User: What chemical problem does this site on a periplasmic protein from Helicobacter pose for an 85-residue minibinder?

Target: MNRVIRYGLIFLFVLRAFGLDYGIDKTLELKKDEVFKAVVEDTSSHQAKEVMLYWTLYKNKGLVVIMHFNGFPHQFVLYTDYARNTYNLKVFEENFALESHLSLVFRDFKEDKAILRLLAPMPLAFSSKEP

Starting binder: HEEEEEEELEEVIRLVRYRYRIMMRMFRRQVRIAAEFAYYYYKGNGEEYERGFRELYRRIHRRFALAFLVFLIIVAIDVILERLQ

Predicted complex (target, then binder):
Amino acid sequence: MNRVIRYGLIFLFVLRAFGLDYGIDKTLELKKDEVFKAVVEDTSSHQAKEVMLYWTLYKNKGLVVIMHFNGFPHQFVLYTDYARNTYNLKVFEENFALESHLSLVFRDFKEDKAILRLLAPMPLAFSSKEP
Amino acid sequence: HEEEEEEELEEVIRLVRYRYRIMMRMFRRQVRIAAEFAYYYYKGNGEEYERGFRELYRRIHRRFALAFLVFLIIVAIDVILERLQ
Repeated sequence: MNRVIRYGLIFLFVLRAFGLDYGIDKTLELKKDEVFKAVVEDTSSHQAKEVMLYWTLYKNKGLVVIMHFNGFPHQFVLYTDYARNTYNLKVFEENFALESHLSLVFRDFKEDKAILRLLAPMPLAFSSKEP
Repeated sequence: HEEEEEEELEEVIRLVRYRYRIMMRMFRRQVRIAAEFAYYYYKGNGEEYERGFRELYRRIHRRFALAFLVFLIIVAIDVILERLQ
């Protein structure tokens, strides 16, 4: 077998084991009061927790978001400018700083829908079941 | 014989170097992603940003270094087995 082909196959095999990207990167388009619910898992510890979110009001370029986590609601206001467009939820207390948080980013408001982005690095991921 | 073996080794080195360059592009992409996460998370807290980003960078670097090390080991075994034939 040709060396170029053989080394290429070995390289692809090795990269398949380590080819990871964002753990979570999901864009949401939510109407007022439309609920997004998901289970966030730490794939290294196998811990899992439920997150639910929706927004209730968009006024003066501010989006009022309700996020339920650990049985408690969190209410906050997001704007689209960089200083105020992100809410960081600590999902797993024991993880390193960035690896313990799910970021909710308010990107845009169009046609009565909020355009949101959920971000988390590995090892965080959505569970195989999405509500 | 000796000249042929040197040419074969040079070919192996060139192929390995090509794969290293590909891996470095992938590594740099992962670092840009890590910087994005740190940007959103710390929002101007420079001390915590530095610590958090450094930890993510170290983990990404370790994964890529291990992946390339495994690749090198497999290539080395391949070269040794070819010489035993």

Advisor: The binder's two helices have to cover a long, mixed surface. One part is a greasy target helix with arginines at one end. The other is a stretch of strands and loops where nonpolar side chains lie among charges and exposed backbone. Burying the greasy parts pays, but stranding polar groups without partners costs. All structures and binding changes here come from computer prediction, with nothing measured in a lab.

User: Each round mutates the parent sequence, the best design so far. What does Y39F do in the binder's first helix?

Advisor: The variant is about as good a predicted binder as the parent sequence, and the mutation is not kept. Phe39 rests against the target's Tyr82 just as Tyr39 does, which suggests that the hydroxyl adds little.

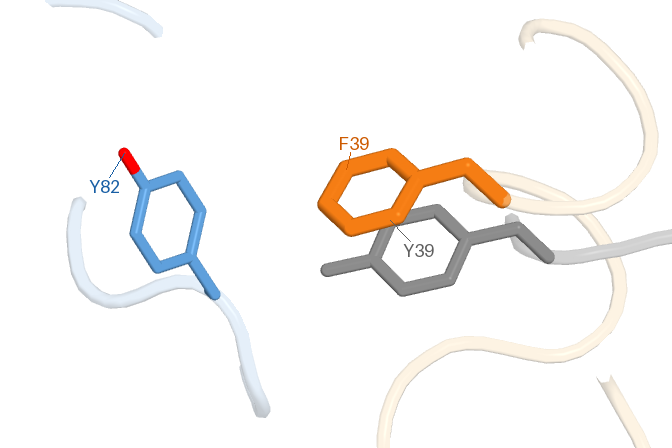
Y39F beside the target's Tyr82, with the old side chain in gray, the new one in orange and the target in blue. These views use one predicted model apiece and draw its polar contacts as dashes; the text follows the consensus of the predictions, so the two can differ.

User: And Y41W, two residues along?

Advisor: Predicted binding is essentially unchanged, so Tyr41 stays. It lies against the target's Asn88, Ala97, Leu98 and His101, and its backbone hydrogen-bonds to Asn88. The tryptophan variant has no reliable pose, so how the larger ring fits is unknown.

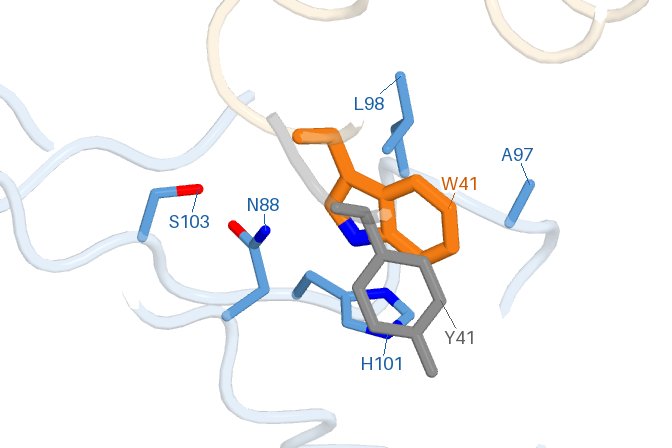
Y41W with the target's Asn88, Ala97, Leu98, His101 and Ser103.

User: What about R19L, earlier in that helix?

Advisor: It makes neither a better nor a poorer predicted binder, and is set aside. Leucine leans on the target's Phe11 as arginine does, so this contact apparently needs no charge. Elsewhere, the binder's Glu11 loses its salt bridge to the target's Arg3.

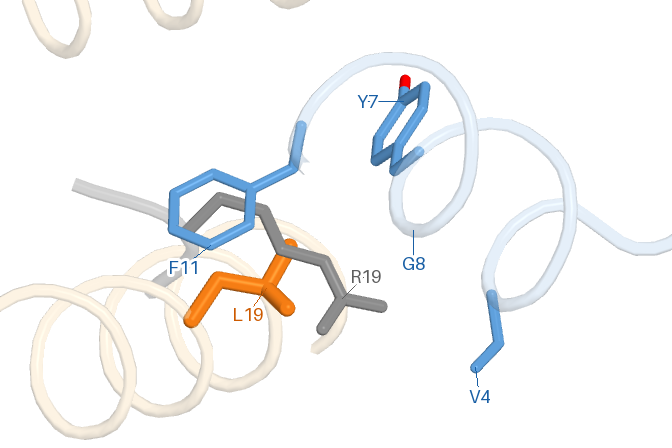
R19L with the target's Val4, Tyr7, Gly8 and Phe11.

User: How does Q30Y fare?

Advisor: The result is a poorer predicted binder, so the parent sequence stands. Gln30, midway along the first helix, hydrogen-bonds to the backbone of the target's Leu20. A bulky, rigid ring may be hard to fit against that loop, though the variant's pose is too uncertain to confirm it.

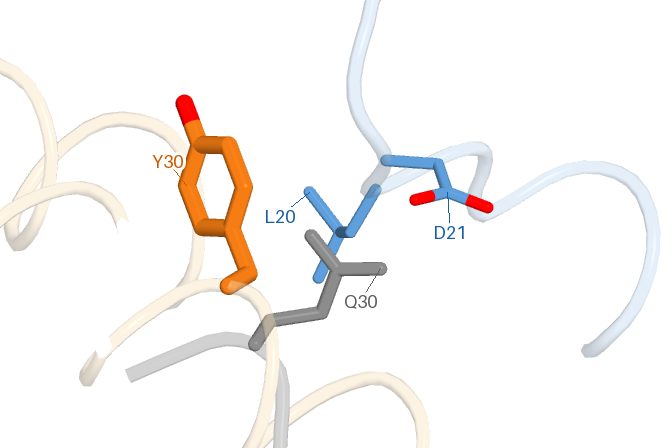
Q30Y near the target's Leu20 and Asp21.

User: In the second helix, what comes of R63V?

Advisor: It is a comparable predicted binder, and Arg63 remains. The arginine only grazes the target's Phe18, so there may be little to lose. The prediction cannot place the valine variant with confidence.

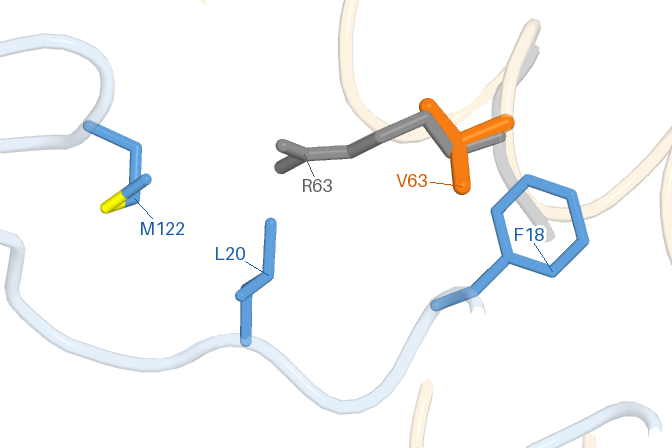
R63V, with the variant laid onto the earlier pose, near the target's Phe18, Leu20 and Met122.

User: And V70L, further along that helix?

Advisor: Predicted binding stays level, and the mutation is dropped. The binder's Val70 just brushes the target's Val14. Leucine is longer, but without a dependable pose there is no telling whether it closes the gap.

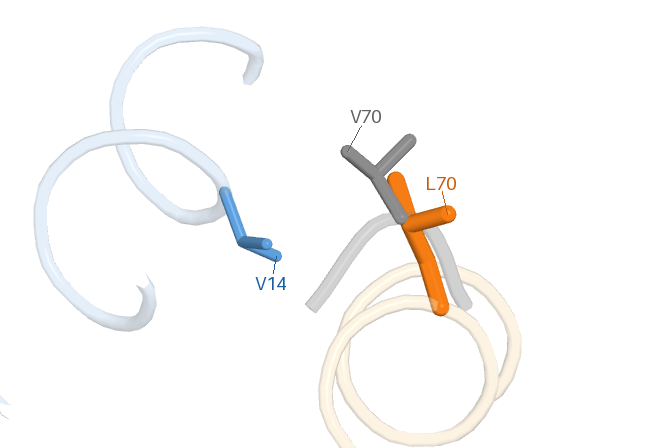
V70L beside the target's Val14.

User: What happens with E55N?

Advisor: This is an equally good predicted binder, and the parent sequence is unchanged. Glu55, early in the second helix, lies against the target's Phe96, while the shorter, neutral asparagine makes no lasting contact. That touch seems dispensable.

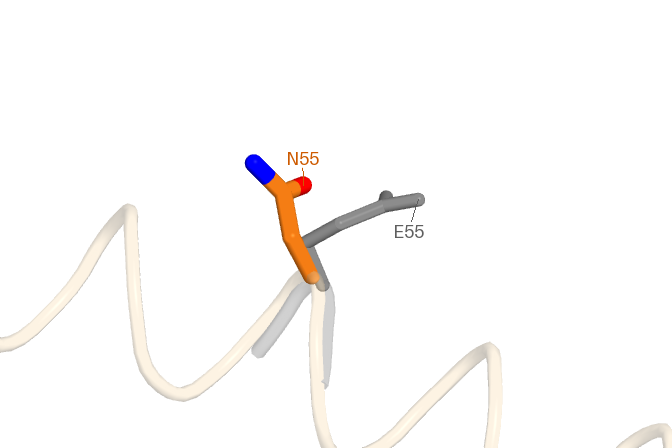
E55N, with the old binder laid onto the new pose and no target residue near enough to draw.

User: Back at binder position 39, what does Y39L do?

Advisor: The variant ties with the parent sequence as a predicted binder and is not adopted. It gives up the ring that meets the target's Tyr82, and its own pose is uncertain. With tyrosine, phenylalanine and leucine faring alike, the position appears tolerant.

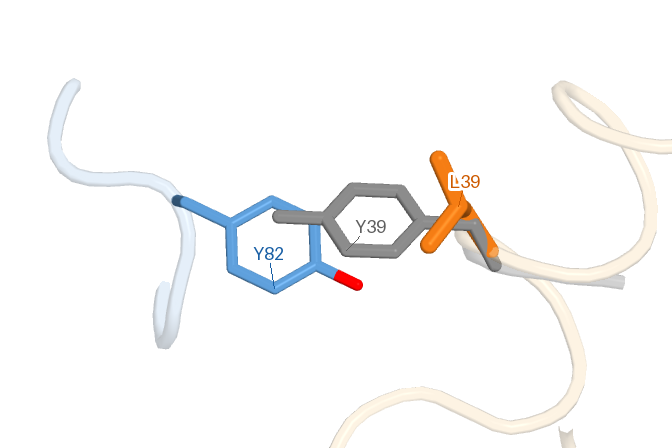
Y39L next to the target's Tyr82.

User: And F53L, in the second helix?

Advisor: Predicted binding hardly moves, so Phe53 stays. Neither residue holds a steady contact with the target. The salt bridge from the binder's Arg59 to the target's Glu99 disappears, at no evident cost.

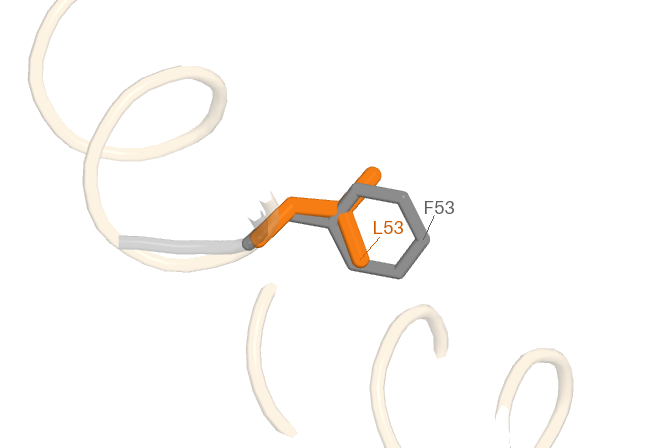
F53L, with the old binder laid onto the new pose and no target residue within drawing range.

User: What does R19Y do?

Advisor: It gives a better predicted binder, which becomes the parent sequence. Where Arg19 meets only the target's Phe11, Tyr19 lies across Tyr7, Gly8 and Phe11 and hydrogen-bonds to the backbone of Val4 and Gly8. Glycine has no side chain, so it leaves room for a flat ring to approach the helix. Since leucine brings no gain here, the benefit probably comes from tyrosine's broad ring and hydroxyl rather than from removing the charge.

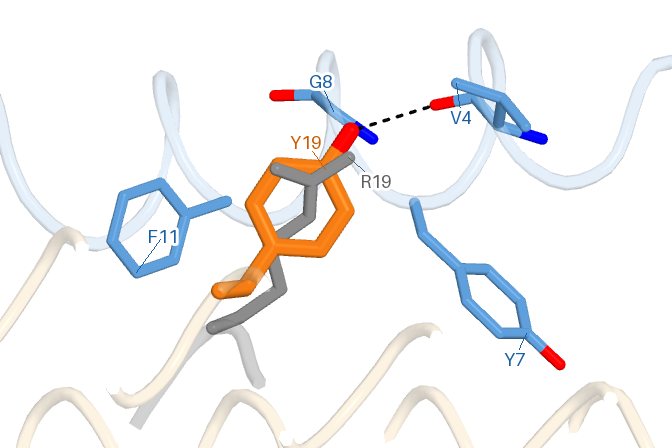
R19Y with the target's Val4, Tyr7, Gly8 and Phe11.

User: How about V12D, near the start of the first helix?

Advisor: That mutation yields a poorer predicted binder and is discarded. Val12 nestles against the target's Arg3 and Tyr7. Aspartate could in principle pair with the arginine, but it replaces a nonpolar contact with a charge that is costly to bury. That is a plausible cause, although no trustworthy pose supports it.

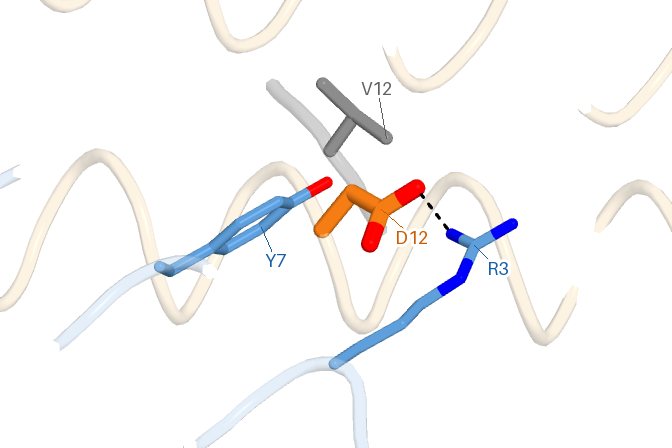
V12D beside the target's Arg3 and Tyr7.

User: What about I74L, late in the second helix?

Advisor: The variant is a better predicted binder and takes over as the parent sequence. Ile74 touches the target's Ile10, whereas Leu74 reaches Phe13 too. Leucine branches farther from the backbone, which may suit this greasy face. Other contacts shift as well: the binder's Met23 and Gln30 settle against the target's Phe18, while Tyr19 loses its hydrogen bond to the target's Val4 and Phe71 leaves the target's Tyr7. The gain may therefore not be purely local.

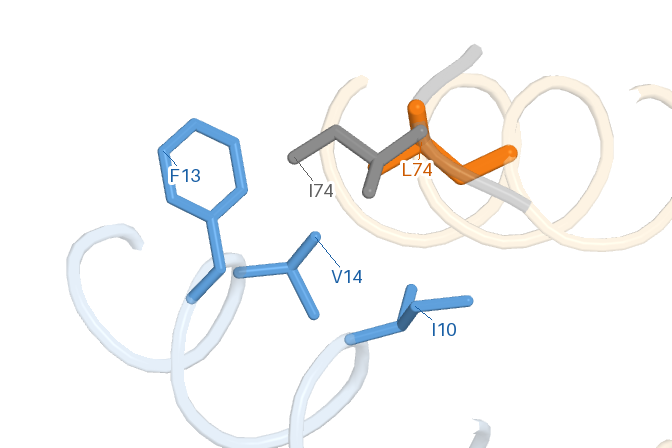
I74L with the target's Ile10, Phe13 and Val14.

User: And Q30A?

Advisor: It is a far better predicted binder, and is carried forward. In the parent sequence, Gln30 now hydrogen-bonds to the backbone of the target's Phe18 and presses on Phe18 and Leu20. Ala30 gives that up and sits against the target's Tyr22.

Its neighbours rearrange too. The binder's Met23 moves from Phe18 to Leu20, Arg29 gains Tyr22 and Ile33 gains Asp25, while Met26 leaves Phe18 and Glu8 loses a salt bridge to Arg3. A small side chain probably lets the target's loop settle more snugly along the binder, which also fits the poorer prediction for tyrosine here.

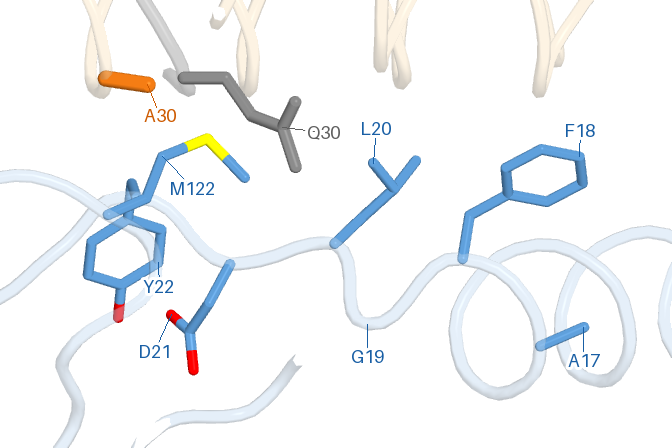
Q30A alongside the target's Ala17 through Tyr22, and Met122.

User: What does L66M do in the second helix?

Advisor: Predicted binding is much the same, so the new parent sequence stands. Leucine and the more flexible methionine both only skim the target's Phe18, and the swap adds no contact.

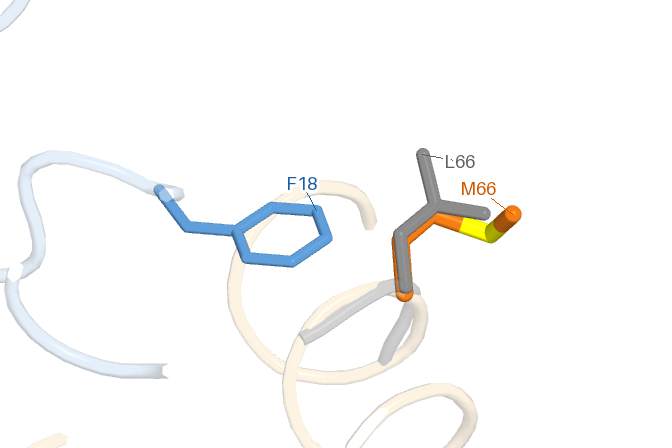
L66M near the target's Phe18.

User: And F64M, close by?

Advisor: As a predicted binder it is on a par with the parent sequence, and Phe64 is retained. Both side chains fit against the target's Leu20 and Met122, so this patch seems to accept a nonpolar group with or without a ring. The binder's Leu56 also picks up the target's Phe96, to no clear benefit.

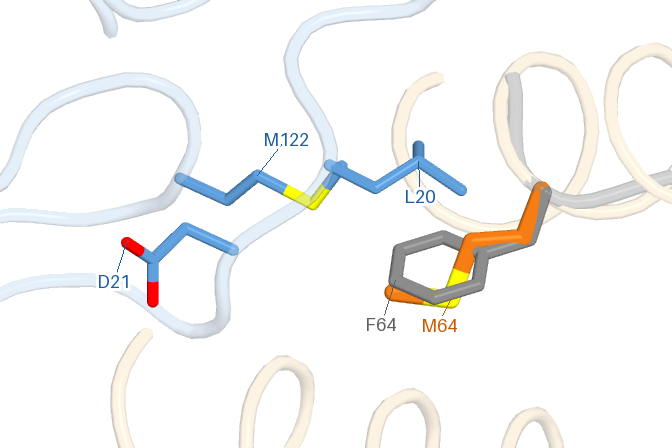
F64M with the target's Leu20, Asp21 and Met122.

User: How does E8D turn out, in the first helix?

Advisor: It is no better or poorer a predicted binder, and is left out. Glu8 hardly reaches the target's Arg3, while Asp8 forms a salt bridge with it, and the binder's Lys43 gains a contact with the target's Ala83. Water competes for exposed charges, which may be why the new pair earns so little.

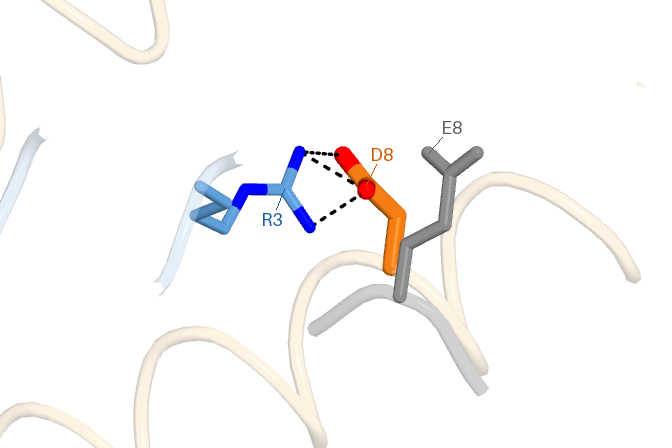
E8D beside the target's Arg3.

User: What about I33V?

Advisor: The variant is a similar predicted binder, and Ile33 stays. Isoleucine rests on the target's Tyr22 and Asp25, but the shorter valine only brushes those residues, Ile24 and Ala120. Meanwhile the binder's Arg63 gains contact with the target's Phe18. Slightly looser packing seems tolerable here.

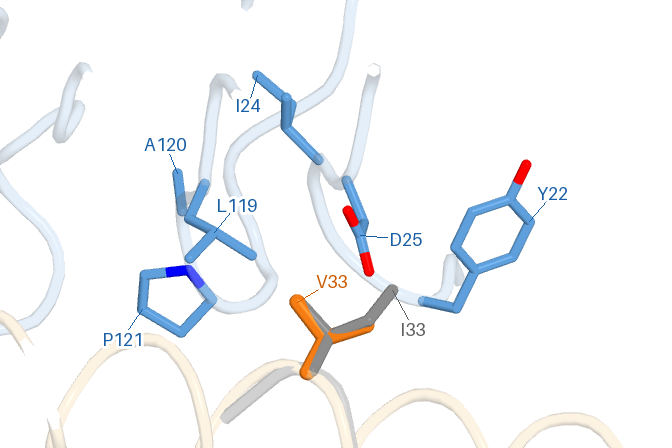
I33V with the target's Tyr22, Ile24, Asp25, Leu119, Ala120 and Pro121.

User: And L15F, in the first helix?

Advisor: This makes a far poorer predicted binder, so Leu15 is kept. Both residues touch the target's Arg3, Val4 and Tyr7. The variant even adds a salt bridge from the binder's Glu8 to Arg3, and a contact from its Arg63 to the target's Phe18. The contacts do not explain the drop, though the larger ring may fit awkwardly between the helices.

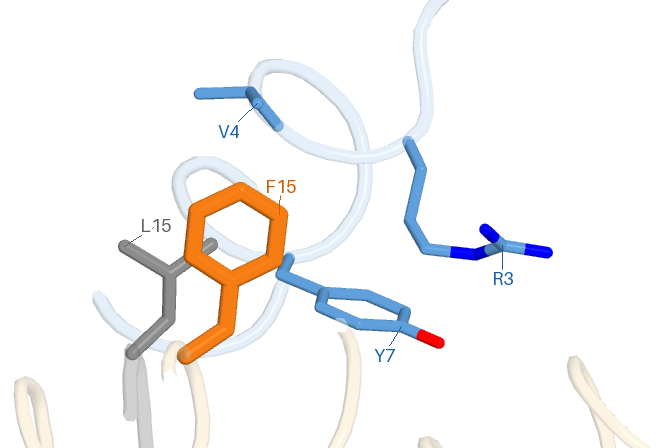
L15F with the target's Arg3, Val4 and Tyr7.

User: What does R59G do in the second helix?

Advisor: Predicted binding holds about steady, and the mutation is not taken up. Arg59 lies against the target's Phe96 and Glu99 and forms a salt bridge with the latter, while glycine makes no stable contact. The binder's Arg63 gains a hydrogen bond to the backbone of the target's Phe18. That might compensate, or the salt bridge may simply be worth little.

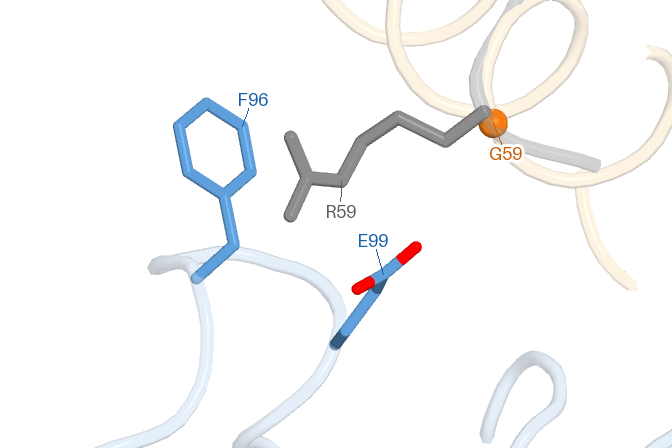
R59G near the target's Phe96 and Glu99.

User: Which design comes out best overall?

Advisor: The one carrying R19Y, I74L and Q30A. It is a far better predicted binder than the starting design, and its interface is modelled with confidence.

Final binder: HEEEEEEELEEVIRLVRYYYRIMMRMFRRAVRIAAEFAYYYYKGNGEEYERGFRELYRRIHRRFALAFLVFLILVAIDVILERLQ

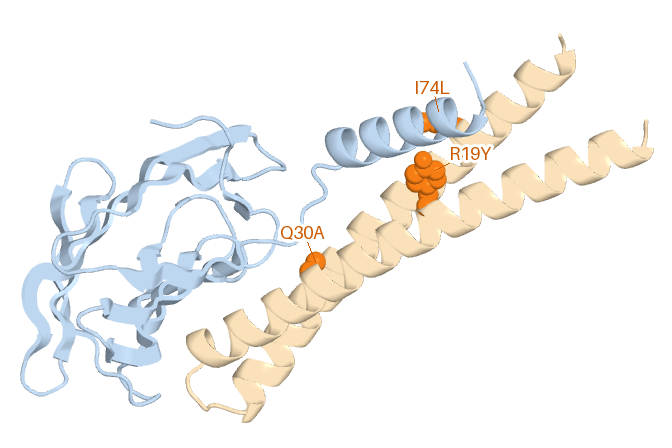
The final complex, with the target in pale blue, the binder in pale orange and the side chains that differ from the start as orange spheres.

User: So what does this target want from a binder?

Advisor: The predictions favor well-fitted side chains along the target's greasy helix and the loop after it. That means tyrosine at binder position 19 over the target's Gly8, leucine at 74 against Ile10 and Phe13, and a small residue, alanine, at 30 beside Tyr22. They also favor keeping the aliphatic Val12 and Leu15 against the target's Arg3 and Tyr7.

The binder's Phe37 and Tyr40 cover the target's strands around Leu119, and its Asp78 and Glu82 pair with the target's Arg6, but no round tests these. Positions 33, 39 and 64 accept the nonpolar replacements tried, and the polar residues at 8, 55 and 59 can change with little predicted effect.

The predictions argue against a bulky ring at 15 or 30, against aspartate at 12, and against counting on an extra surface salt bridge to improve binding.